Client: My target is an ArsR/SmtB family transcription factor from Agathobaculum desmolans. The site is mostly helical, with leucines and aromatic rings among charged and polar side chains. How does a small binder cover the greasy parts without burying polar groups unpartnered?

The target sequence is: MDCTENCLALAQGFAKERELLWALGEQTRQQVFLVLLEQEDQTGGLRVGEIAQRTHLSRPAVSHHLRILRQTGVVRLRKTGTKSYYSMNAETAVWDDLYDLLGRVCAVVHRAREKGAEKWT

The starting minibinder, 64 residues long, is: SIFRRALREARRASKSRSSILSFLKSERFQRLWEEMREEGRESGEDAFLASVLWAALVLRFFRS

Predicted starting complex, target first:
Amino acid sequence: MDCTENCLALAQGFAKERELLWALGEQTRQQVFLVLLEQEDQTGGLRVGEIAQRTHLSRPAVSHHLRILRQTGVVRLRKTGTKSYYSMNAETAVWDDLYDLLGRVCAVVHRAREKGAEKWT
Amino acid sequence: SIFRRALREARRASKSRSSILSFLKSERFQRLWEEMREEGRESGEDAFLASVLWAALVLRFFRS
């Protein structure tokens, strides 16, 4: 409870990262992302139809989620002629910003645990 | 809290790329996700902490 409230308060200072986490916080969109994550080191990306087949989603639904993921910077599009390939953008600064936020969240969690332990030895 | 328990389970899963992917795809993670959303529902931030956990696992995957 206190840890949850402290983590939410911390996130108020990270407005862009908060918006990114909300964009990533939809389970269907996460399924699309996980398909790309599984293929991260083996392909030049996947087409909408391939992603739709693996997620059991319609092609319009996959396109919608990919658009949102591209807007956050965590997915990139590569066009080769008329074909569009989607892949993870593992080098984006947005991941570094998330790493910093997560480190601060962990510090809040550790501090709350230490205070609890100190009160009741 | 559910978030602290979920963090412990995520840490246990973070030993390899394959264990991270297995955990993210597991029913156990899906249940933790829903529990975190339920806990946060009154605040209007029902997906935020769950997304924090998910992002941490993805980042660990990249660095493993």

Consultant: We can examine that by comparing each design with the parent sequence, meaning the best so far. Every structure and outcome here is a computer prediction, judged at the interface, and none is a measurement.

Client: Take Val52→Leu + Arg63→Leu in the binder's fourth helix. The valine rests on target Leu102, and the arginine forms a salt bridge with target Asp96.

Consultant: This design underperforms in silico and yields no reliable pose. Losing the charge pair may hurt, but the substitutions cannot be judged separately.

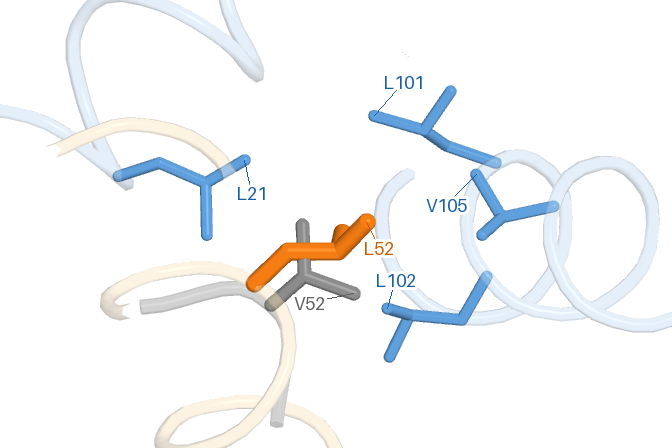
Val52→Leu is shown near target Leu21, Leu102 and Val105, with the old side chain gray, the new one orange and target residues blue. In every panel, a dashed line is a polar contact in that particular model; some don't hold up in repeat predictions, and the text doesn't count them.

Client: What about Ser1→Asn + Arg11→Met, at the binder's N-terminus and in its first helix? Neither original residue consistently touches the target.

Consultant: It also underperforms, with its placement uncertain. The contacts offer no explanation.

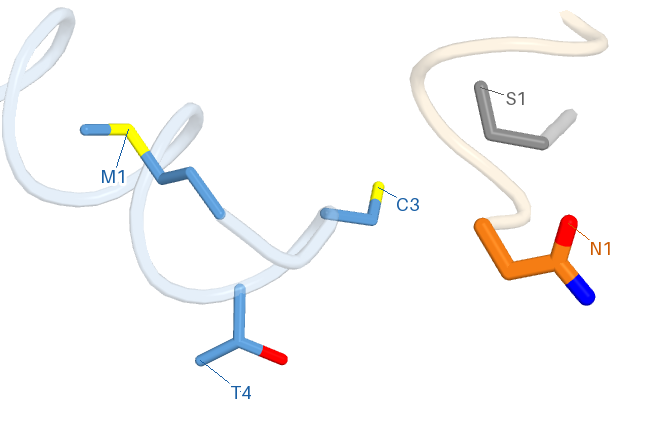
Ser1→Asn is shown with target Met1, Cys3 and Thr4.

Client: And Gln30→Asn + Trp54→Phe? The glutamine, in helix three, grazes target Gln27. The tryptophan, in helix four, lies against target Leu24, Gln30 and Phe33.

Consultant: The pair outperforms in silico and becomes the parent sequence. Binder Asn30 still grazes Gln27, while Phe54 keeps the tryptophan's partners and adds target Leu34. The smaller, nonpolar ring may fit better, though binder Arg4 also stops crowding the like-charged target Arg113.

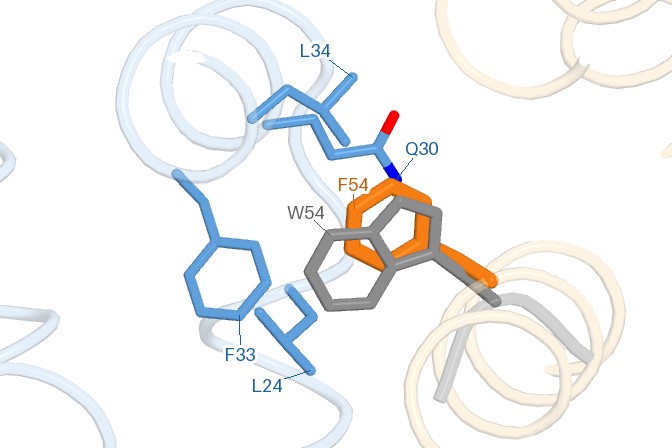
Trp54→Phe is shown among target Leu24, Gln30, Phe33 and Leu34.

Client: How about Phe29→Tyr + Phe54→Leu + Phe62→Tyr? Binder Phe29 brushes target Gln30, Phe54 sits as just described, and Phe62 meets target Leu37, Met88 and Trp95.

Consultant: It underperforms badly, and no dependable pose emerges. Removing a ring and adding hydroxyls could each disturb nonpolar packing.

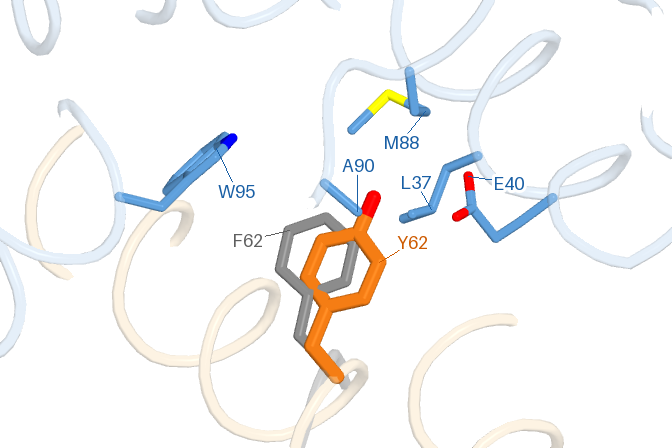
Phe62→Tyr is shown with target Leu37, Met88 and Trp95.

Client: Suppose Val52→Ile + Phe62→Tyr instead. The valine currently touches target Leu21, and the phenylalanine has those same partners.

Consultant: The parent sequence stays, as this underperforms. Binder Ile52 still touches Leu21, but Tyr62 gives up target Leu37 and Trp95, lying against Met88 and Ala90. That shift suggests the hydroxyl is poorly accommodated.

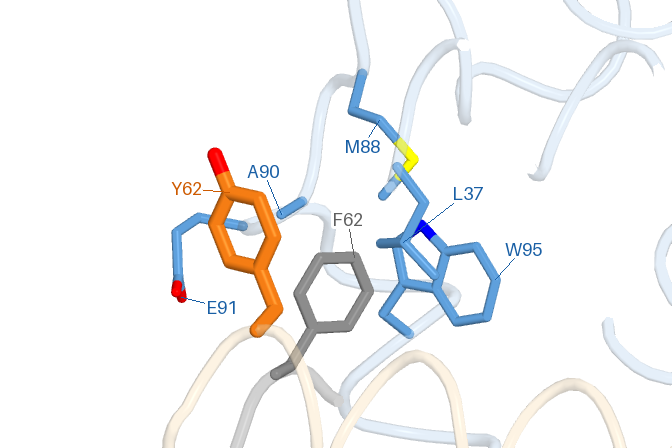
Phe62→Tyr is shown beside target Leu37, Met88, Ala90 and Trp95.

Client: What of Ala55→Val + Ala56→Pro? In helix four, the first alanine contacts target Leu98 and the second just reaches Leu102.

Consultant: That underperforms by a wide margin, without a credible pose. Proline lacks the backbone NH a helix needs, and branched valine may crowd a tight spot.

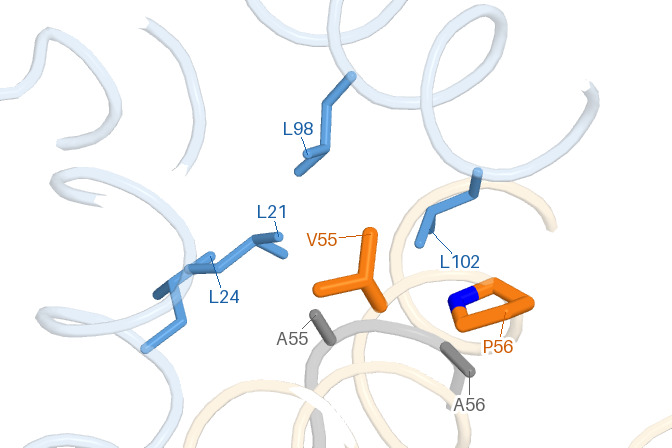
Ala55→Val + Ala56→Pro is shown facing target Leu98 and Leu102.

Client: Consider Trp33→Gln + Val52→Leu. The tryptophan, in helix three, covers target Gln27, Gln30 and Gly25, and the valine touches target Leu21.

Consultant: This outperforms in silico and is carried forward. Binder Gln33 hydrogen-bonds to target Gln30, and binder Arg37 gains a bond to the backbone of target Gly25. Leu52 spans target Leu21, Leu102 and Val105. Each side chain seems matched to its surroundings, which hints that Arg63→Leu was the earlier liability, albeit in a different parent sequence.

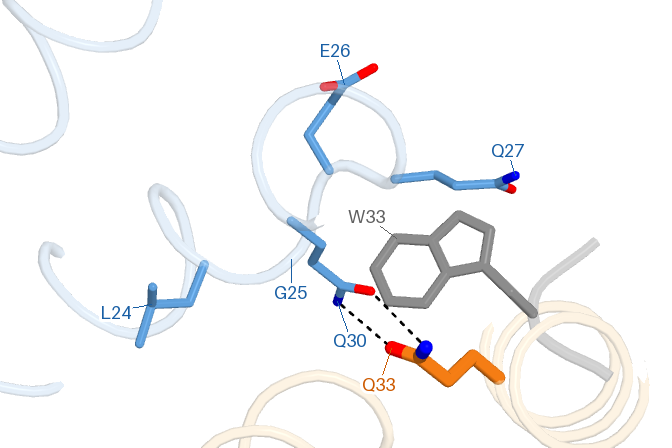
Trp33→Gln is shown near target Gly25, Gln27 and Gln30.

Client: And Arg17→Ile + Leu52→Val? The arginine, in helix two, pairs with target Glu40, and the leucine makes that span.

Consultant: It underperforms heavily. Binder Ile17 finds no lasting partner, and Val52 reaches only target Leu102. The lost salt bridge and the shorter reach may both contribute.

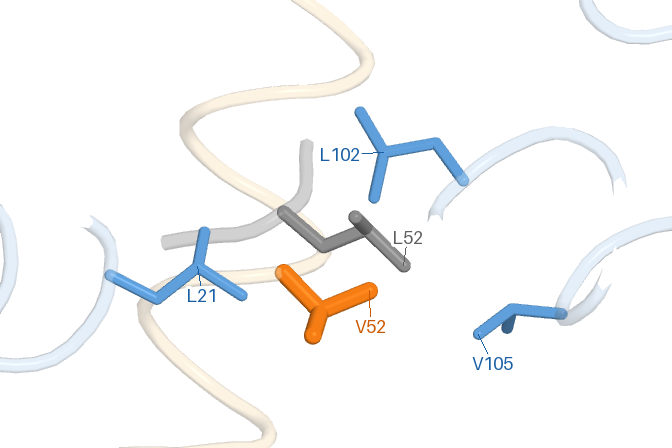
Leu52→Val is shown with target Leu21, Leu102 and Val105.

Client: What happens with Asp46→Met + Ser51→Gln, in helix four? The aspartate has no regular partner. The serine touches target Leu21 and hydrogen-bonds to its backbone.

Consultant: We have a new parent sequence, because it outperforms. Binder Gln51 stays against Leu21 without the hydrogen bond, and Met46 skims target Thr4. Binder Glu45 and Phe48 pick up target Thr4 and Cys7, respectively, so closer packing on the target's N-terminal stretch may explain the gain.

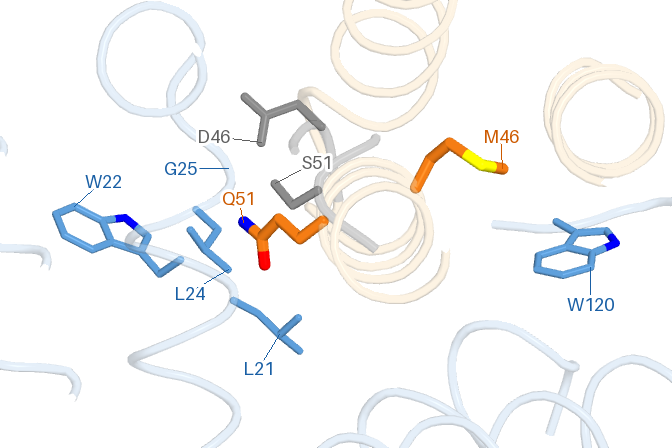
Ser51→Gln + Asp46→Met is shown with target Leu21, Trp22 and Gly25.

Client: Take Asn30→Ile + Phe54→Tyr + Phe61→Leu. The asparagine lightly touches target Gln27 and Gln30. Phe54 meets target Leu24, Gln30, Phe33 and Leu34, and Phe61, in helix four, meets target Leu37.

Consultant: This underperforms severely. Binder Ile30 leans on Gln27 and Leu61 keeps Leu37. Tyr54 bonds to the backbone of target Gln30 but loses Phe33, perhaps a poor trade. The recent contacts with target Thr4 and Cys7 also disappear.

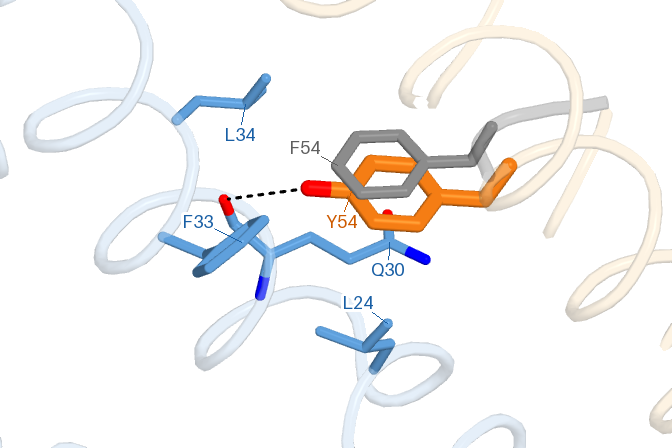
Phe54→Tyr is shown among target Leu24, Gln30, Phe33 and Leu34.

Client: How does Lys25→Arg + Phe48→Leu fare? The lysine, in helix two, touches target Leu34 and pairs with Glu38. The phenylalanine nestles among target Cys7, Leu8, Ala11 and Leu21.

Consultant: It underperforms by a long way. Binder Arg25 preserves both interactions, whereas Leu48 merely brushes target Leu21, and packing on target Val105 and Leu37 weakens elsewhere. The missing ring is the likelier cause.

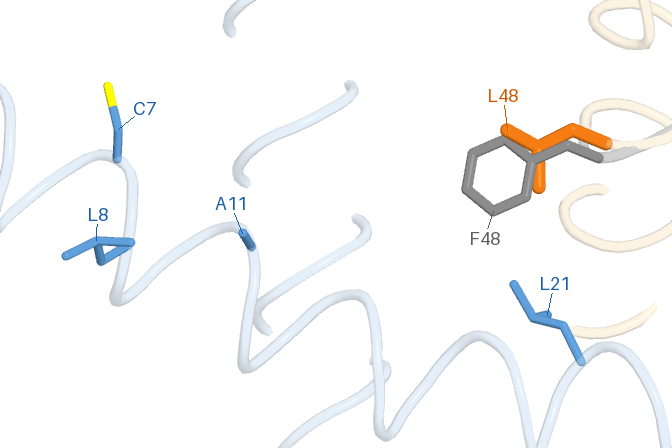
Phe48→Leu is shown with target Cys7, Leu8, Ala11 and Leu21.

Client: And Met46→Glu + Ala56→Pro? The methionine skims target Thr4, and the alanine now rests on target Leu102.

Consultant: The design greatly underperforms, with no trustworthy placement. Proline again probably distorts helix four, though the added charge cannot be cleared.

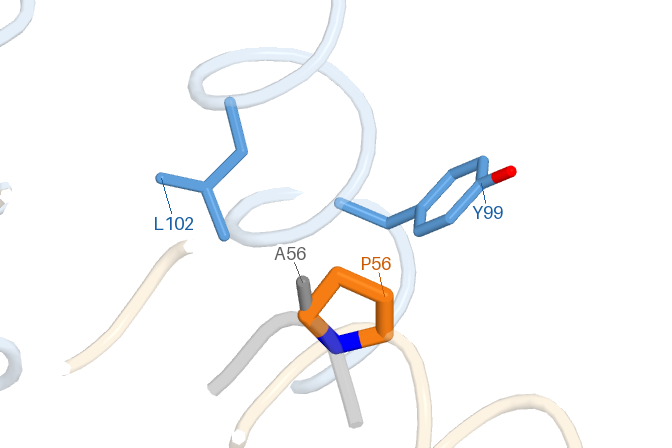
Ala56→Pro is shown near target Tyr99 and Leu102.

Client: What about Leu49→Lys + Leu52→Lys? Binder Leu49 grazes target Thr4 and Cys7, while Leu52 presently lies on target Leu21 and Val105.

Consultant: It markedly underperforms and has no convincing pose. Burying a charge against those hydrocarbon side chains is probably costly.

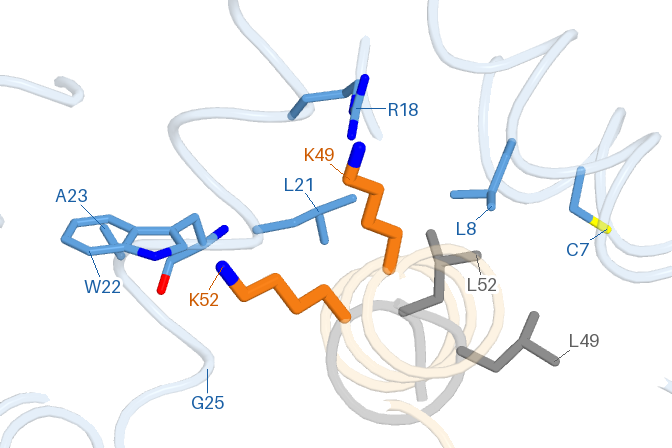
Leu52→Lys + Leu49→Lys is laid onto the parent sequence's pose, near target Cys7, Leu8, Arg18 and Leu21.

Client: Consider Glu45→Ala + Phe48→Met. The glutamate touches target Thr4 and Leu8 but sits near the like-charged Glu5. The phenylalanine contacts target Cys7, Leu8, Ala11 and Leu21.

Consultant: This underperforms sharply. Binder Ala45 loses touch, Met48 reaches only target Phe14, and other contacts along helix four lapse. Any relief from repulsion seems outweighed by lost packing.

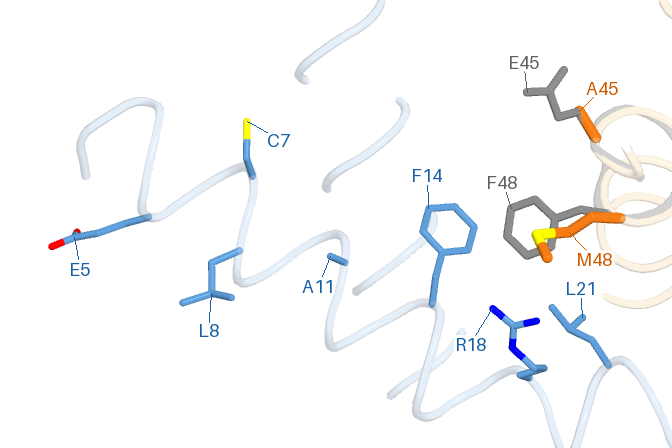
Phe48→Met + Glu45→Ala is shown with target Glu5, Leu8, Phe14 and Leu21.

Client: Then Glu45→Gln + Gln51→Leu + Leu59→Ile? The glutamate sits as before, Gln51 touches target Leu21, and Leu59 contacts target Trp95, Leu98 and Tyr99.

Consultant: Again it underperforms substantially. Binder Leu51 adds target Gly25, but Gln45 has no stable partner and Ile59 loses Trp95. Binder Phe48 also leaves target Cys7, Leu8 and Ala11. Packing seems to loosen at both ends of the helix, with no single substitution clearly responsible.

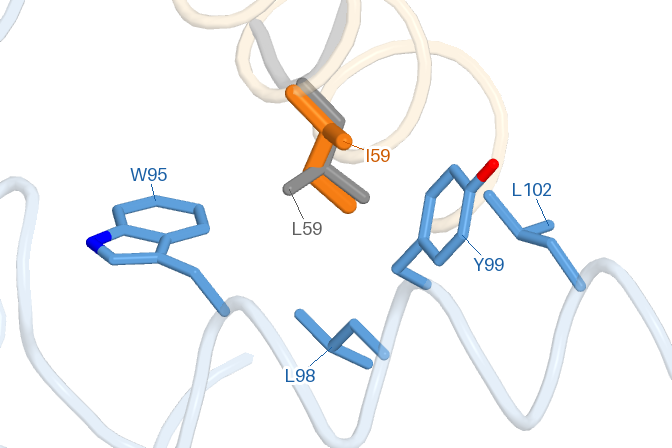
Leu59→Ile is shown against target Trp95, Leu98, Tyr99 and Leu102.

Client: What of Asn30→Gln + Phe48→Tyr + Phe62→His? The asparagine brushes target Gln27 and Gln30, Phe48 has its usual partners, and Phe62 meets target Leu37, Glu40, Met88 and Trp95.

Consultant: It underperforms by a large margin. Binder Gln30 makes only glancing contacts, Tyr48 moves to target Arg18, and His62 retains just Met88. More polar rings seem ill suited to these greasy spots, despite new contacts from binder Gln51 and Leu52.

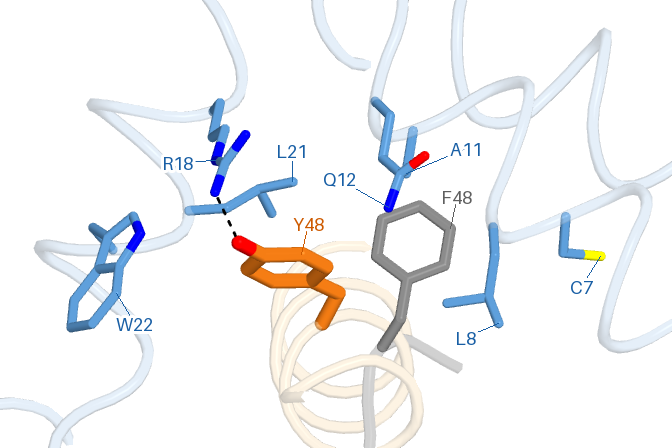
Phe48→Tyr is shown with target Leu8, Ala11, Arg18 and Leu21.

Client: And Leu21→Tyr + Leu24→Ile, in the binder's second helix? They touch target Glu38 and Leu34, respectively.

Consultant: That strongly underperforms. Yet binder Tyr21 packs against both, hydrogen-bonding to Glu38 and the Leu34 backbone, while Ile24 keeps its partner. Binder Glu45 loses target Leu8, but the contacts hardly explain so large a drop.

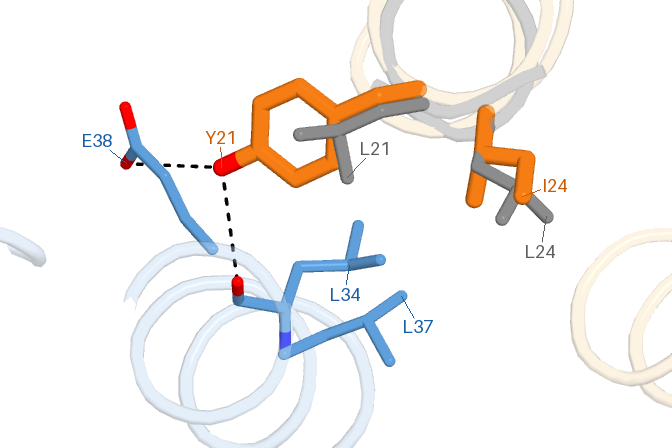
Leu21→Tyr + Leu24→Ile is shown beside target Leu34, Leu37 and Glu38.

Client: Suppose Leu21→Met + Phe61→Tyr + Phe62→Leu. The leucine touches target Glu38, Phe61 touches target Leu37, and Phe62 meets target Leu37, Glu40, Met88 and Trp95.

Consultant: This outperforms in silico and replaces the parent sequence. Binder Met21 adds target Leu37, Tyr61 keeps it, and Leu62 holds Leu37, Met88 and Trp95. Closer enclosure of Leu37 may help, although credit is shared. Position 62 apparently needs nonpolar character more than a ring.

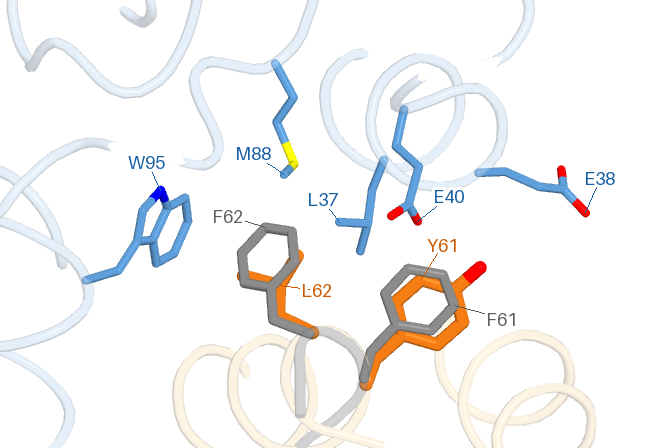
Phe62→Leu + Phe61→Tyr is shown with target Leu37, Met88 and Trp95.

Client: What about Leu24→Ile + Arg37→Ile + Phe54→Tyr? The leucine touches target Leu34, the arginine in helix three bonds to target Gly25's backbone, and the phenylalanine meets target Leu24, Gln30, Phe33 and Leu34.

Consultant: It underperforms considerably. Binder Ile24 keeps Leu34, but Ile37 cannot make the hydrogen bond, and Tyr54 again loses Phe33. Binder Asn30 also slips from target Gln27. Any of these losses could matter.

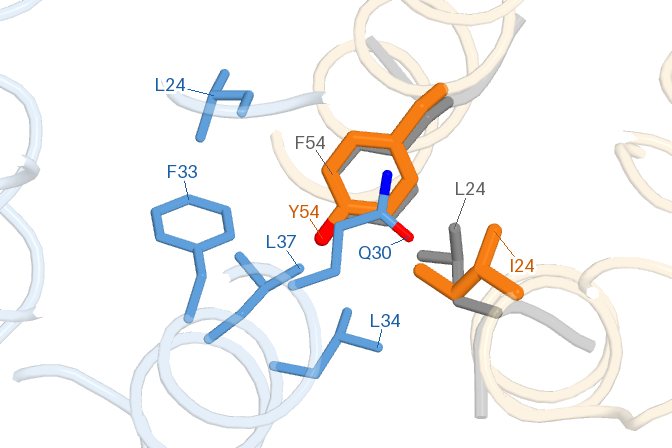
Phe54→Tyr + Leu24→Ile is shown with target Leu24, Gln30, Phe33 and Leu34.

Client: Which design comes out best overall?

Consultant: The one that adds Leu21→Met + Phe61→Tyr + Phe62→Leu to the retained Gln30→Asn, Trp54→Phe, Trp33→Gln, Val52→Leu, Asp46→Met and Ser51→Gln. It far outperforms the start in silico, with a confidently predicted interface.

Its sequence is: SIFRRALREARRASKSRSSIMSFLKSERFNRLQEEMREEGRESGEMAFLAQLLFAALVLRYLRS

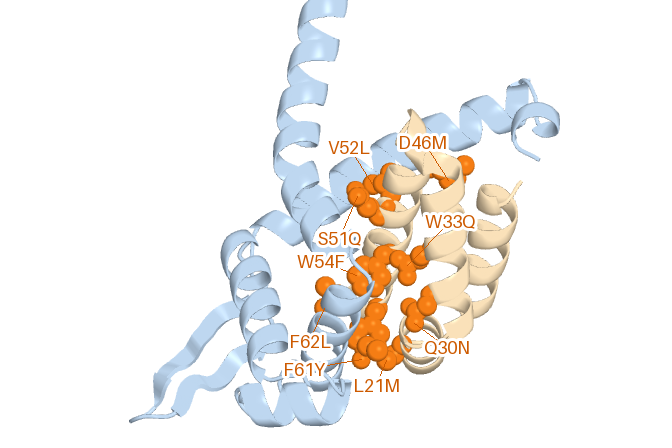
The whole final complex is shown, target pale blue and binder pale orange, with side chains that differ from the start as orange spheres.

Client: So what does this target want from a binder?

Consultant: The predictions favor a nonpolar face on helix four. Binder Phe48 ends up against target Phe14, Arg18 and Leu21, and Leu52 spans target Leu21, Leu102 and Val105. Phe54 covers target Leu24, Phe33 and Leu34, while Val58, Leu59 and Leu62 gather around target Trp95. Binder Met21 and Tyr61 help enclose target Leu37.

Around that face, they favor polar partners: binder Arg17 and Lys25 for target Glu40 and Glu38, Gln33 for target Gln30, and Arg37 for the backbone of target Gly25.

They disfavor proline in helix four, lysine at binder positions 49 and 52, polar rings at 54 and 62, and replacing Phe48 with leucine, methionine or tyrosine. Because the substitutions come in groups, these preferences are inferences, but extra hydrogen bonds do not appear to make up for lost nonpolar packing.